Editing an antibody Fv against an Acinetobacter Sel1 repeat family protein

The target is a Sel1 repeat family protein from Acinetobacter: MDKQRVFFCGNYLIEKREKSQIKKNAKAGDVKSMLDLARYYYANKKIKKTIKYADLAALRQGSYTQYEVGIFYFQLEIHYKAVFWLTIAAKNGDLDAIEDIKSIYNINLNFSNNFKDAA

The starting Fv, with its heavy chain (HC) and light chain (LC) each numbered sequentially: VH: QVQLQQSGAELARPGASVKLSCKASGYTFTDYPMQWLKQRPGQGLEWIGAIDPDDGVTKFTQKFKDKATLTADKSSTTAYMQLSSLASEDSAVYYCARPSRFWLNYHYWGQGTTLTVSS VL: QAVVTQESALTTSPGETVTLTCRSSTGAITTSNYANWVQEKPDHLFTGLIGGTSRRSPGVPARFSGSLIGDKAALIITGAQTEDEAIYFCALLYNDVFVFGGGTKLTVL

Co-folded model of the target and the binder:
Amino acid sequence: MDKQRVFFCGNYLIEKREKSQIKKNAKAGDVKSMLDLARYYYANKKIKKTIKYADLAALRQGSYTQYEVGIFYFQLEIHYKAVFWLTIAAKNGDLDAIEDIKSIYNINLNFSNNFKDAA
Amino acid sequence: QVQLQQSGAELARPGASVKLSCKASGYTFTDYPMQWLKQRPGQGLEWIGAIDPDDGVTKFTQKFKDKATLTADKSSTTAYMQLSSLASEDSAVYYCARPSRFWLNYHYWGQGTTLTVSS
Amino acid sequence: QAVVTQESALTTSPGETVTLTCRSSTGAITTSNYANWVQEKPDHLFTGLIGGTSRRSPGVPARFSGSLIGDKAALIITGAQTEDEAIYFCALLYNDVFVFGGGTKLTVL
């Protein structure tokens, strides 16, 4: 499963010595720390914790984070989660989510006038 | 709708500098890196570099690392490229483009800015 | 430094299927290269057709498809139309930097 992103989204690995502080930040509601933990637990094959922190992040942030989490689940081949979060991001006006749910999953979400002027 | 509006044509002398702009609208500017490309007459496209408007981090093709400087202004949603030490080979049309976040589709382009460097 | 190579020109006829190819100097193209296809029409009108090897951009007609064939990336135009006469650029991602090919001039007669 090859996770490649353009320049600013390389591998997101947590150094083990940083983990305690990142856990504290995630408990305090920091969404970036939740995403960092999700990536860390995935790299360590802890799928339940991976899902826990990815879902928490998407629940607490807007459509940008929901799209990222949807794509994260798509890359992990957890398709029911990918469809769920991409659908939510698309309904919240995320242009990439609208296109990707159609192109990846062949799902057409009819948002004809509500998303043409998003920005 | 997404629009990338570039600044007008530039005429410069060898050794001078020029600053080109790309005004973005219709999307959340800080969510997407802005990319810059060069096309010389009768030649193909060259990728110059990209900037993340959220934190100012940049990436360049090695050829342009000492030629181009990229900046972005969040408040005006405008990306800038400064070209220094101009020479005749810098005469070209320069484009800004904003690919999608995951599949990197080059869907949105500026109209191009023509730079002419002459004695 | 990576070089991206494309046919310089191809000729086809309306209704025919034509395949444009893109080759990497570094070896076989994979999905990690995020192969892109960009169309240029007169007066510098650029349209992104395909990203991520095979994903059509919004509004791109279904006759355009992208895939990997052998070691190459391919743009396939199934049932070419006269308005498809254009220059087609391939772009490949290497270490967070895109490298563009020289472009293929497609003539539709």

All structures and binding effects here are model predictions, so experiments might show something different.

Q: HC Phe102, in CDR-H3, rests against target Ile71, Phe74 and Gln75, all helical residues. What does Phe102→Ile do?

A: The variant ranks lower than the start, which remains the current lead. The model cannot place it reliably on the target. A smaller, branched side chain probably covers this largely nonpolar patch less well than a ring.

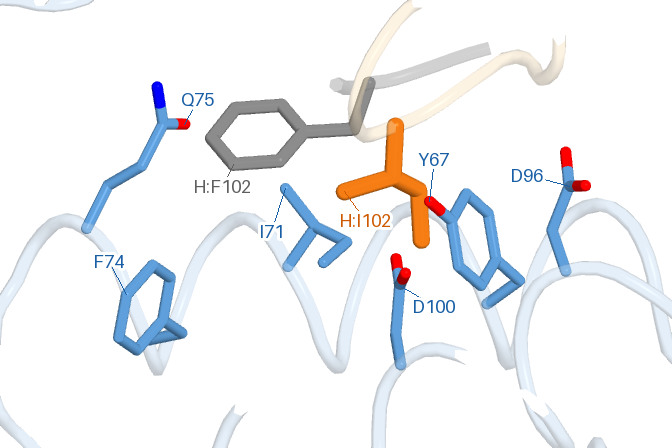
HC Phe102→Ile laid onto the earlier pose, with the old side chain gray, the new one orange and target residues, including Ile71, Phe74 and Gln75, blue. Dashes in these pictures mark polar contacts in a single prediction; the text follows the consensus of the predictions, so the two can differ.

Q: HC Pro33, in CDR-H1, touches target Phe7 and Phe8. How does Pro33→Gln fare?

A: It is expected to enhance affinity, and the variant becomes the current lead. In a different pose, Gln33 hydrogen-bonds to target Asp2 and lies against target Gln4, with a backbone hydrogen bond there too. These polar contacts may account for the gain.

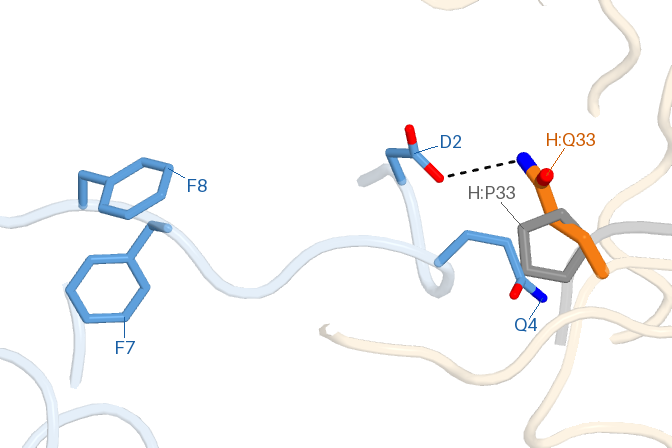
HC Pro33→Gln with target Asp2, Gln4, Phe7 and Phe8.

Q: HC Val57, in CDR-H2, has no consistent target contact. Does Val57→Ser matter?

A: It underperforms in silico and is dropped. Ser57 finds no partner either, while HC Tyr32 loses a hydrogen bond to the target Asp96 backbone and HC Leu104 leaves target Gln4. The effect is presumably indirect.

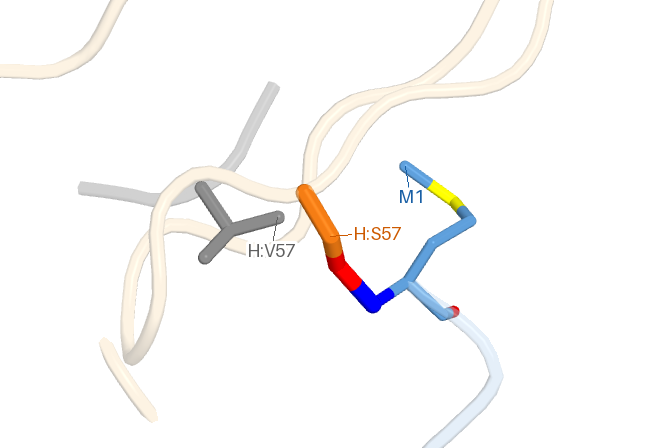
HC Val57→Ser with target Met1.

Q: HC Arg101, in CDR-H3, forms salt bridges with target Asp94 and Asp96 and a backbone hydrogen bond with the latter. It also lies against target Gln4, Tyr64, Tyr67 and Asp96. What follows from Arg101→Phe?

A: The edit is computed to be unfavorable and is not kept. The Fv docks differently, with Phe101 against target Leu35 and Arg39 and a backbone hydrogen bond to target Glu68. Losing the positive charge likely frees the loop from the aspartates.

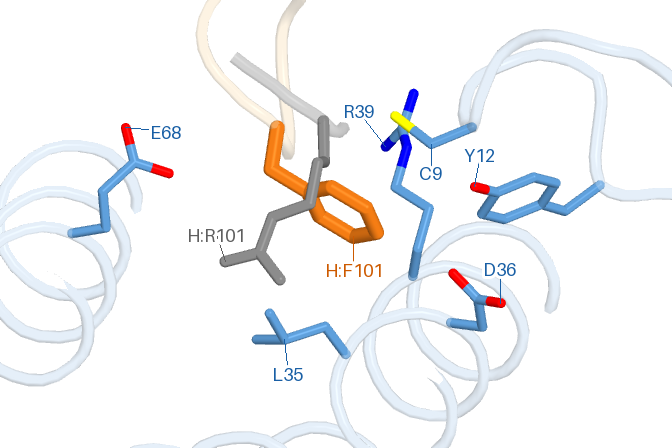
HC Arg101→Phe with target Leu35, Arg39 and Glu68, the old binder laid onto the new pose.

Q: HC Trp103, in CDR-H3, contacts target Phe74 and Ile104 and hydrogen-bonds to target Asp100. What about Trp103→Tyr?

A: By the model, this variant is far less likely to bind, so it is set aside. No dependable pose emerges. Tyrosine may be unable to match the indole's combination of a broad surface and a well-placed hydrogen bond donor.

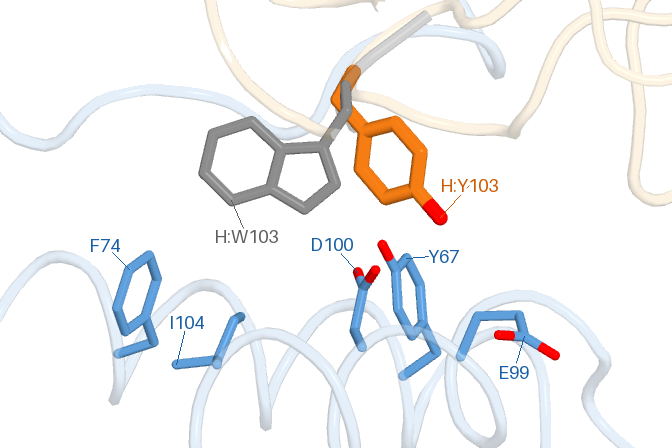
HC Trp103→Tyr laid onto the earlier pose, with target Phe74, Asp100 and Ile104.

Q: HC Leu104, in CDR-H3, leans on target Gln4. What happens with Leu104→Lys?

A: The variant ranks far higher and becomes the current lead, carrying both Gln33 and Lys104. The lysine holds no lasting target contact. The pose shifts, and HC Thr30, Asp52 and Asp54 lose their contacts with target Lys3, including a salt bridge. These changes do not explain the gain.

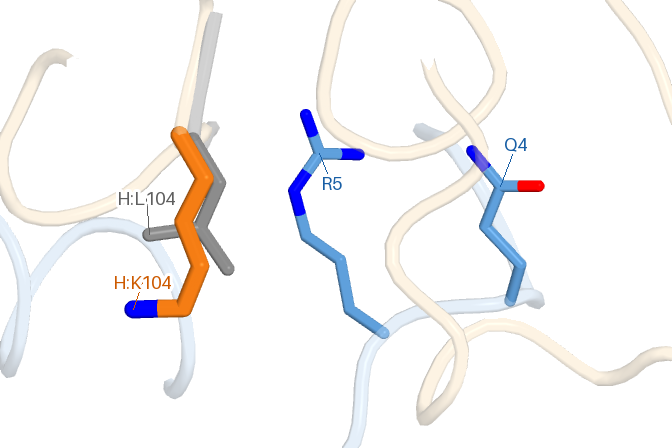
HC Leu104→Lys with target Gln4 and Arg5.

Q: HC Tyr32, in CDR-H1, sits against target Asp96 and hydrogen-bonds to it. How does Tyr32→Leu compare?

A: It is expected to reduce affinity sharply and is discarded. Leu32 only grazes target Asp96. In the shifted pose, HC Val2 and Tyr27 reach target Leu95, and HC Phe102 gains a backbone hydrogen bond to target Tyr67. These apparently cannot make up for the tyrosine's ring and hydroxyl.

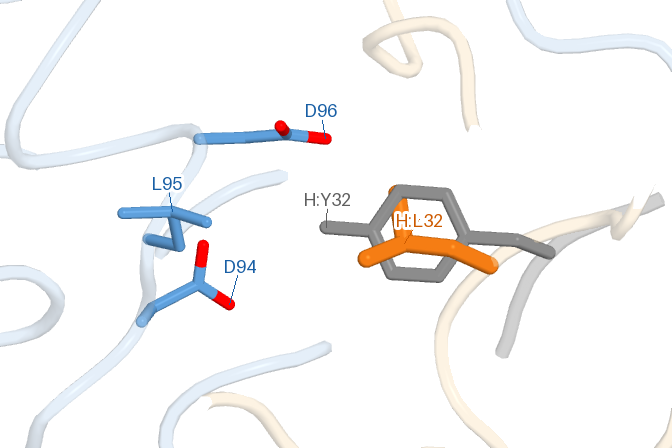
HC Tyr32→Leu with target Asp94, Leu95 and Asp96.

Q: LC Thr31, in CDR-L1, just brushes target Gln4. What comes of Thr31→Gln?

A: The ranking is about the same, and the current lead stays. The pose shifts, but the longer amide finds no regular partner, suggesting that the original contact contributes little.

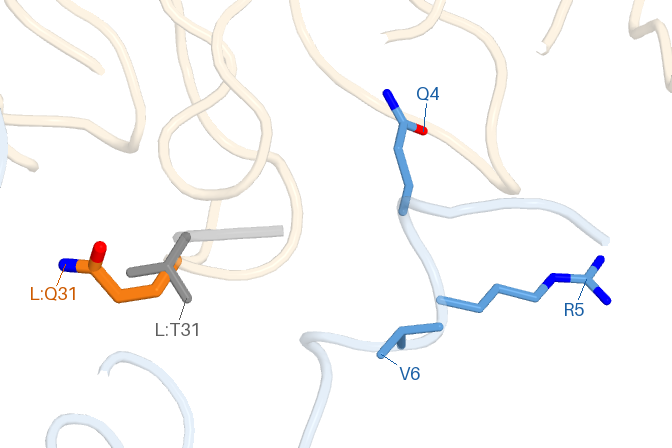
LC Thr31→Gln with target Gln4, Arg5 and Val6.

Q: HC Arg101 still pairs with target Asp94 and Asp96 and lies against target Tyr64 and Tyr67. What does Arg101→Glu bring?

A: This variant underperforms heavily in silico and is rejected. The model settles on no trustworthy placement. Reversing the charge likely turns attraction to the aspartates into repulsion.

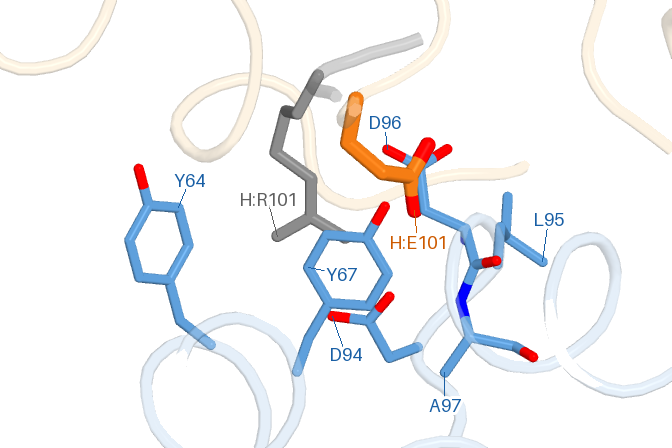
HC Arg101→Glu laid onto the earlier pose, with target Tyr64, Tyr67, Asp94 and Asp96.

Q: LC Thr53, in CDR-L2, makes no sustained contact with the target. Does Thr53→Ser change anything?

A: Predicted affinity is essentially unchanged, and threonine stays. Serine does not engage the target either, so the missing methyl group probably matters little.

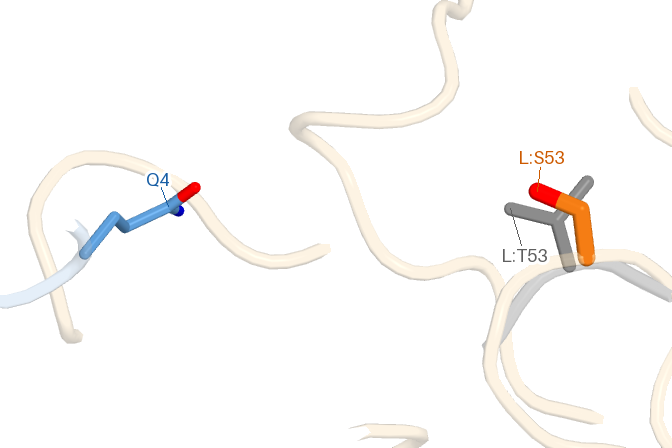
LC Thr53→Ser with target Gln4.

Q: HC Trp103 retains its contacts with target Phe74, Ile104 and Asp100. How does Trp103→Asp fare?

A: It ranks lower and is left behind. The pose shifts, the nonpolar contacts disappear, and Asp103 sits near the similarly charged target Asp100. Both lost packing and repulsion plausibly contribute.

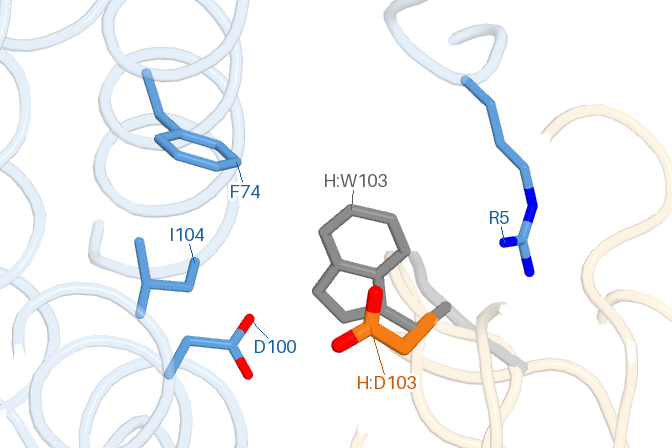
HC Trp103→Asp with target Phe74, Asp100 and Ile104.

Q: With HC Lys104 now present, what does HC Trp103→Tyr do at that same site on target Phe74, Ile104 and Asp100?

A: It is computed to be unfavorable, and tryptophan stays. This time a shifted pose emerges, in which Tyr103 touches target Asp100 and Ile104 but lacks the hydrogen bond and the contact with target Phe74. An aromatic ring alone seems insufficient.

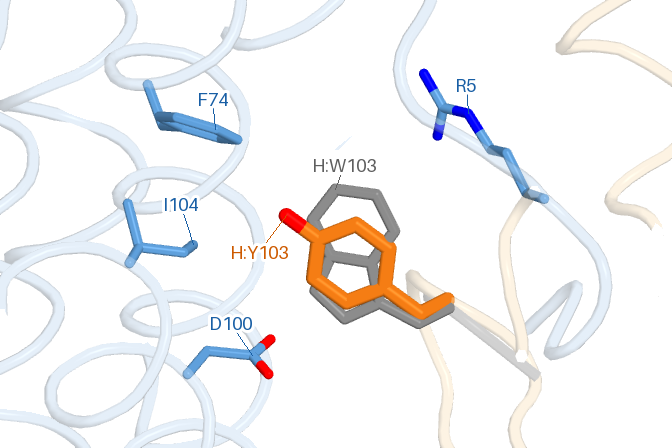
HC Trp103→Tyr with target Arg5, Phe74, Asp100 and Ile104.

Q: LC Thr31 has only its glancing contact with target Gln4. What about Thr31→Ile?

A: The variant performs about like the current lead in silico and is not adopted. Ile31 makes no persistent contact. With glutamine also tolerated, this position looks peripheral.

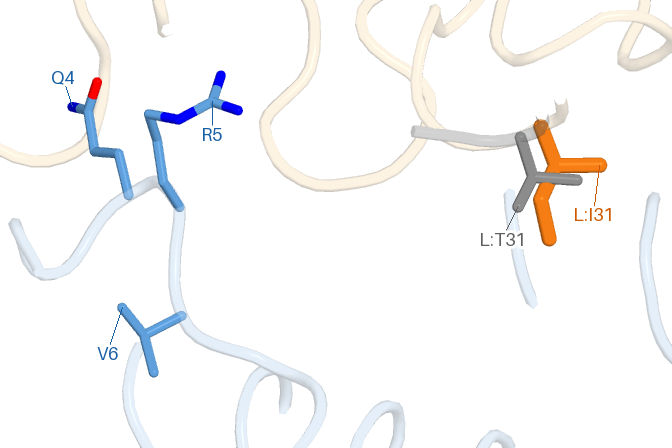
LC Thr31→Ile with target Gln4, Arg5 and Val6.

Q: HC Arg101 spans target Tyr64, Tyr67, Asp94 and Asp96. What is the effect of Arg101→Ile?

A: Binding becomes less likely, by the model, so arginine remains. In a different pose, Ile101 meets target Leu35 and Glu68, with a backbone hydrogen bond to target Arg39. As with phenylalanine, a nonpolar side chain seems unable to hold the acidic site.

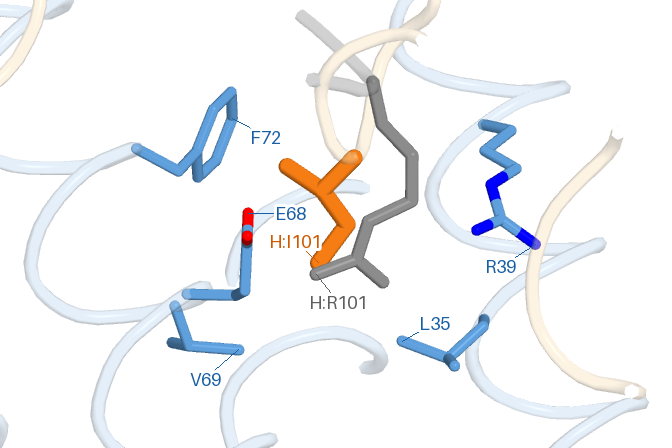
HC Arg101→Ile with target Leu35, Arg39 and Glu68, the old binder laid onto the new pose.

Q: HC Asn105, in CDR-H3, has no regular partner on the target. What does Asn105→Asp do?

A: The edit is computed to be roughly neutral and is not carried forward. The pose shifts, but Asp105 also lacks a partner, which may be why its charge is tolerated.

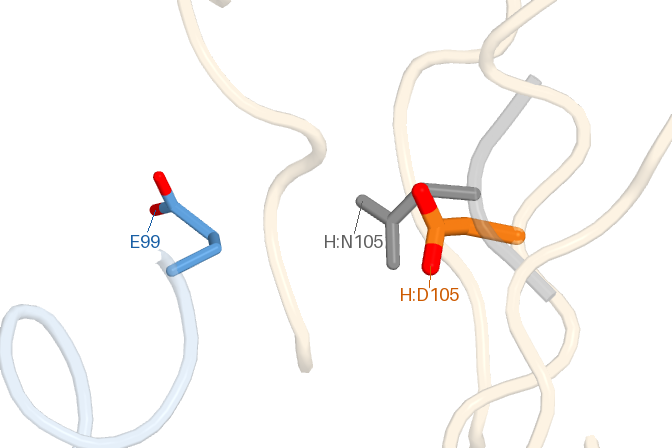
HC Asn105→Asp with target Glu99.

Q: How does HC Arg101→Gln fare, where arginine bridges target Asp94 and Asp96 beside target Tyr64 and Tyr67?

A: It ranks far lower, and the current lead stands. The model finds no convincing pose. Glutamine can donate hydrogen bonds but is shorter and uncharged, so polarity alone appears inadequate.

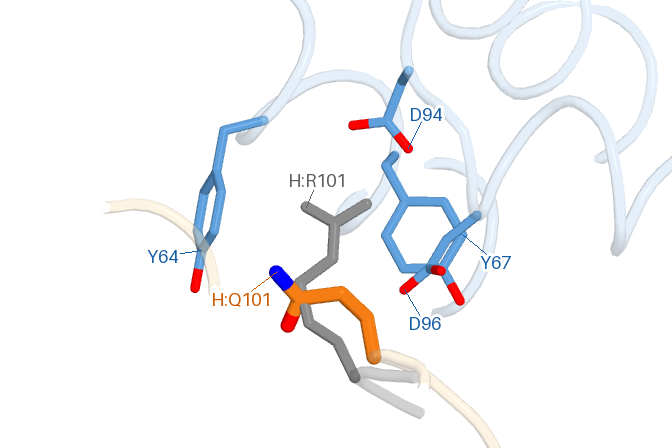
HC Arg101→Gln laid onto the earlier pose, with target Tyr64, Tyr67, Asp94 and Asp96.

The best design overall carries HC Pro33→Gln and HC Leu104→Lys. It ranks far higher than the start, with moderate confidence in its predicted interface.

Its sequence: VH: QVQLQQSGAELARPGASVKLSCKASGYTFTDYQMQWLKQRPGQGLEWIGAIDPDDGVTKFTQKFKDKATLTADKSSTTAYMQLSSLASEDSAVYYCARPSRFWKNYHYWGQGTTLTVSS VL: QAVVTQESALTTSPGETVTLTCRSSTGAITTSNYANWVQEKPDHLFTGLIGGTSRRSPGVPARFSGSLIGDKAALIITGAQTEDEAIYFCALLYNDVFVFGGGTKLTVL

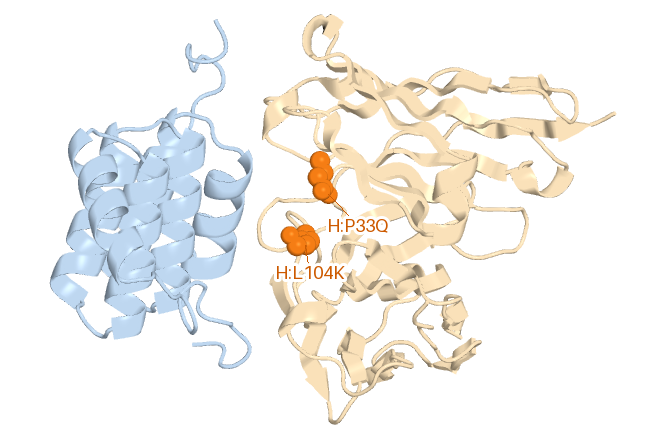
The whole final complex, with the target pale blue, the binder pale orange, and HC Gln33 and Lys104 as orange spheres.

The predictions favor keeping HC Gln33 and Lys104, although neither has a steady target contact in the final complex, so their benefit may be indirect. Around the core, HC Asp31 touches target Tyr64, LC Arg55 hydrogen-bonds to the target Ser103 backbone, and LC Pro58 meets target Glu99, but no edit tests them. LC Thr31, LC Thr53 and HC Asn105 tolerate the edits tried without gain.

Above all, the predictions favor a binder that matches the target's aspartates and the nonpolar helical surface beside them. That means a long, positive arginine at HC 101 for target Asp94 and Asp96, and a hydrogen-bonding tyrosine at HC 32 for target Asp96, which also forms a salt bridge with HC Arg98. It also means a phenyl ring at HC 102 against target Ile71 and Phe74, and tryptophan at HC 103 to cover target Phe74 and Ile104 while bonding to target Asp100. They disfavor neutral or acidic replacements at HC 101, smaller side chains at HC 32, 102 and 103, and serine at HC 57.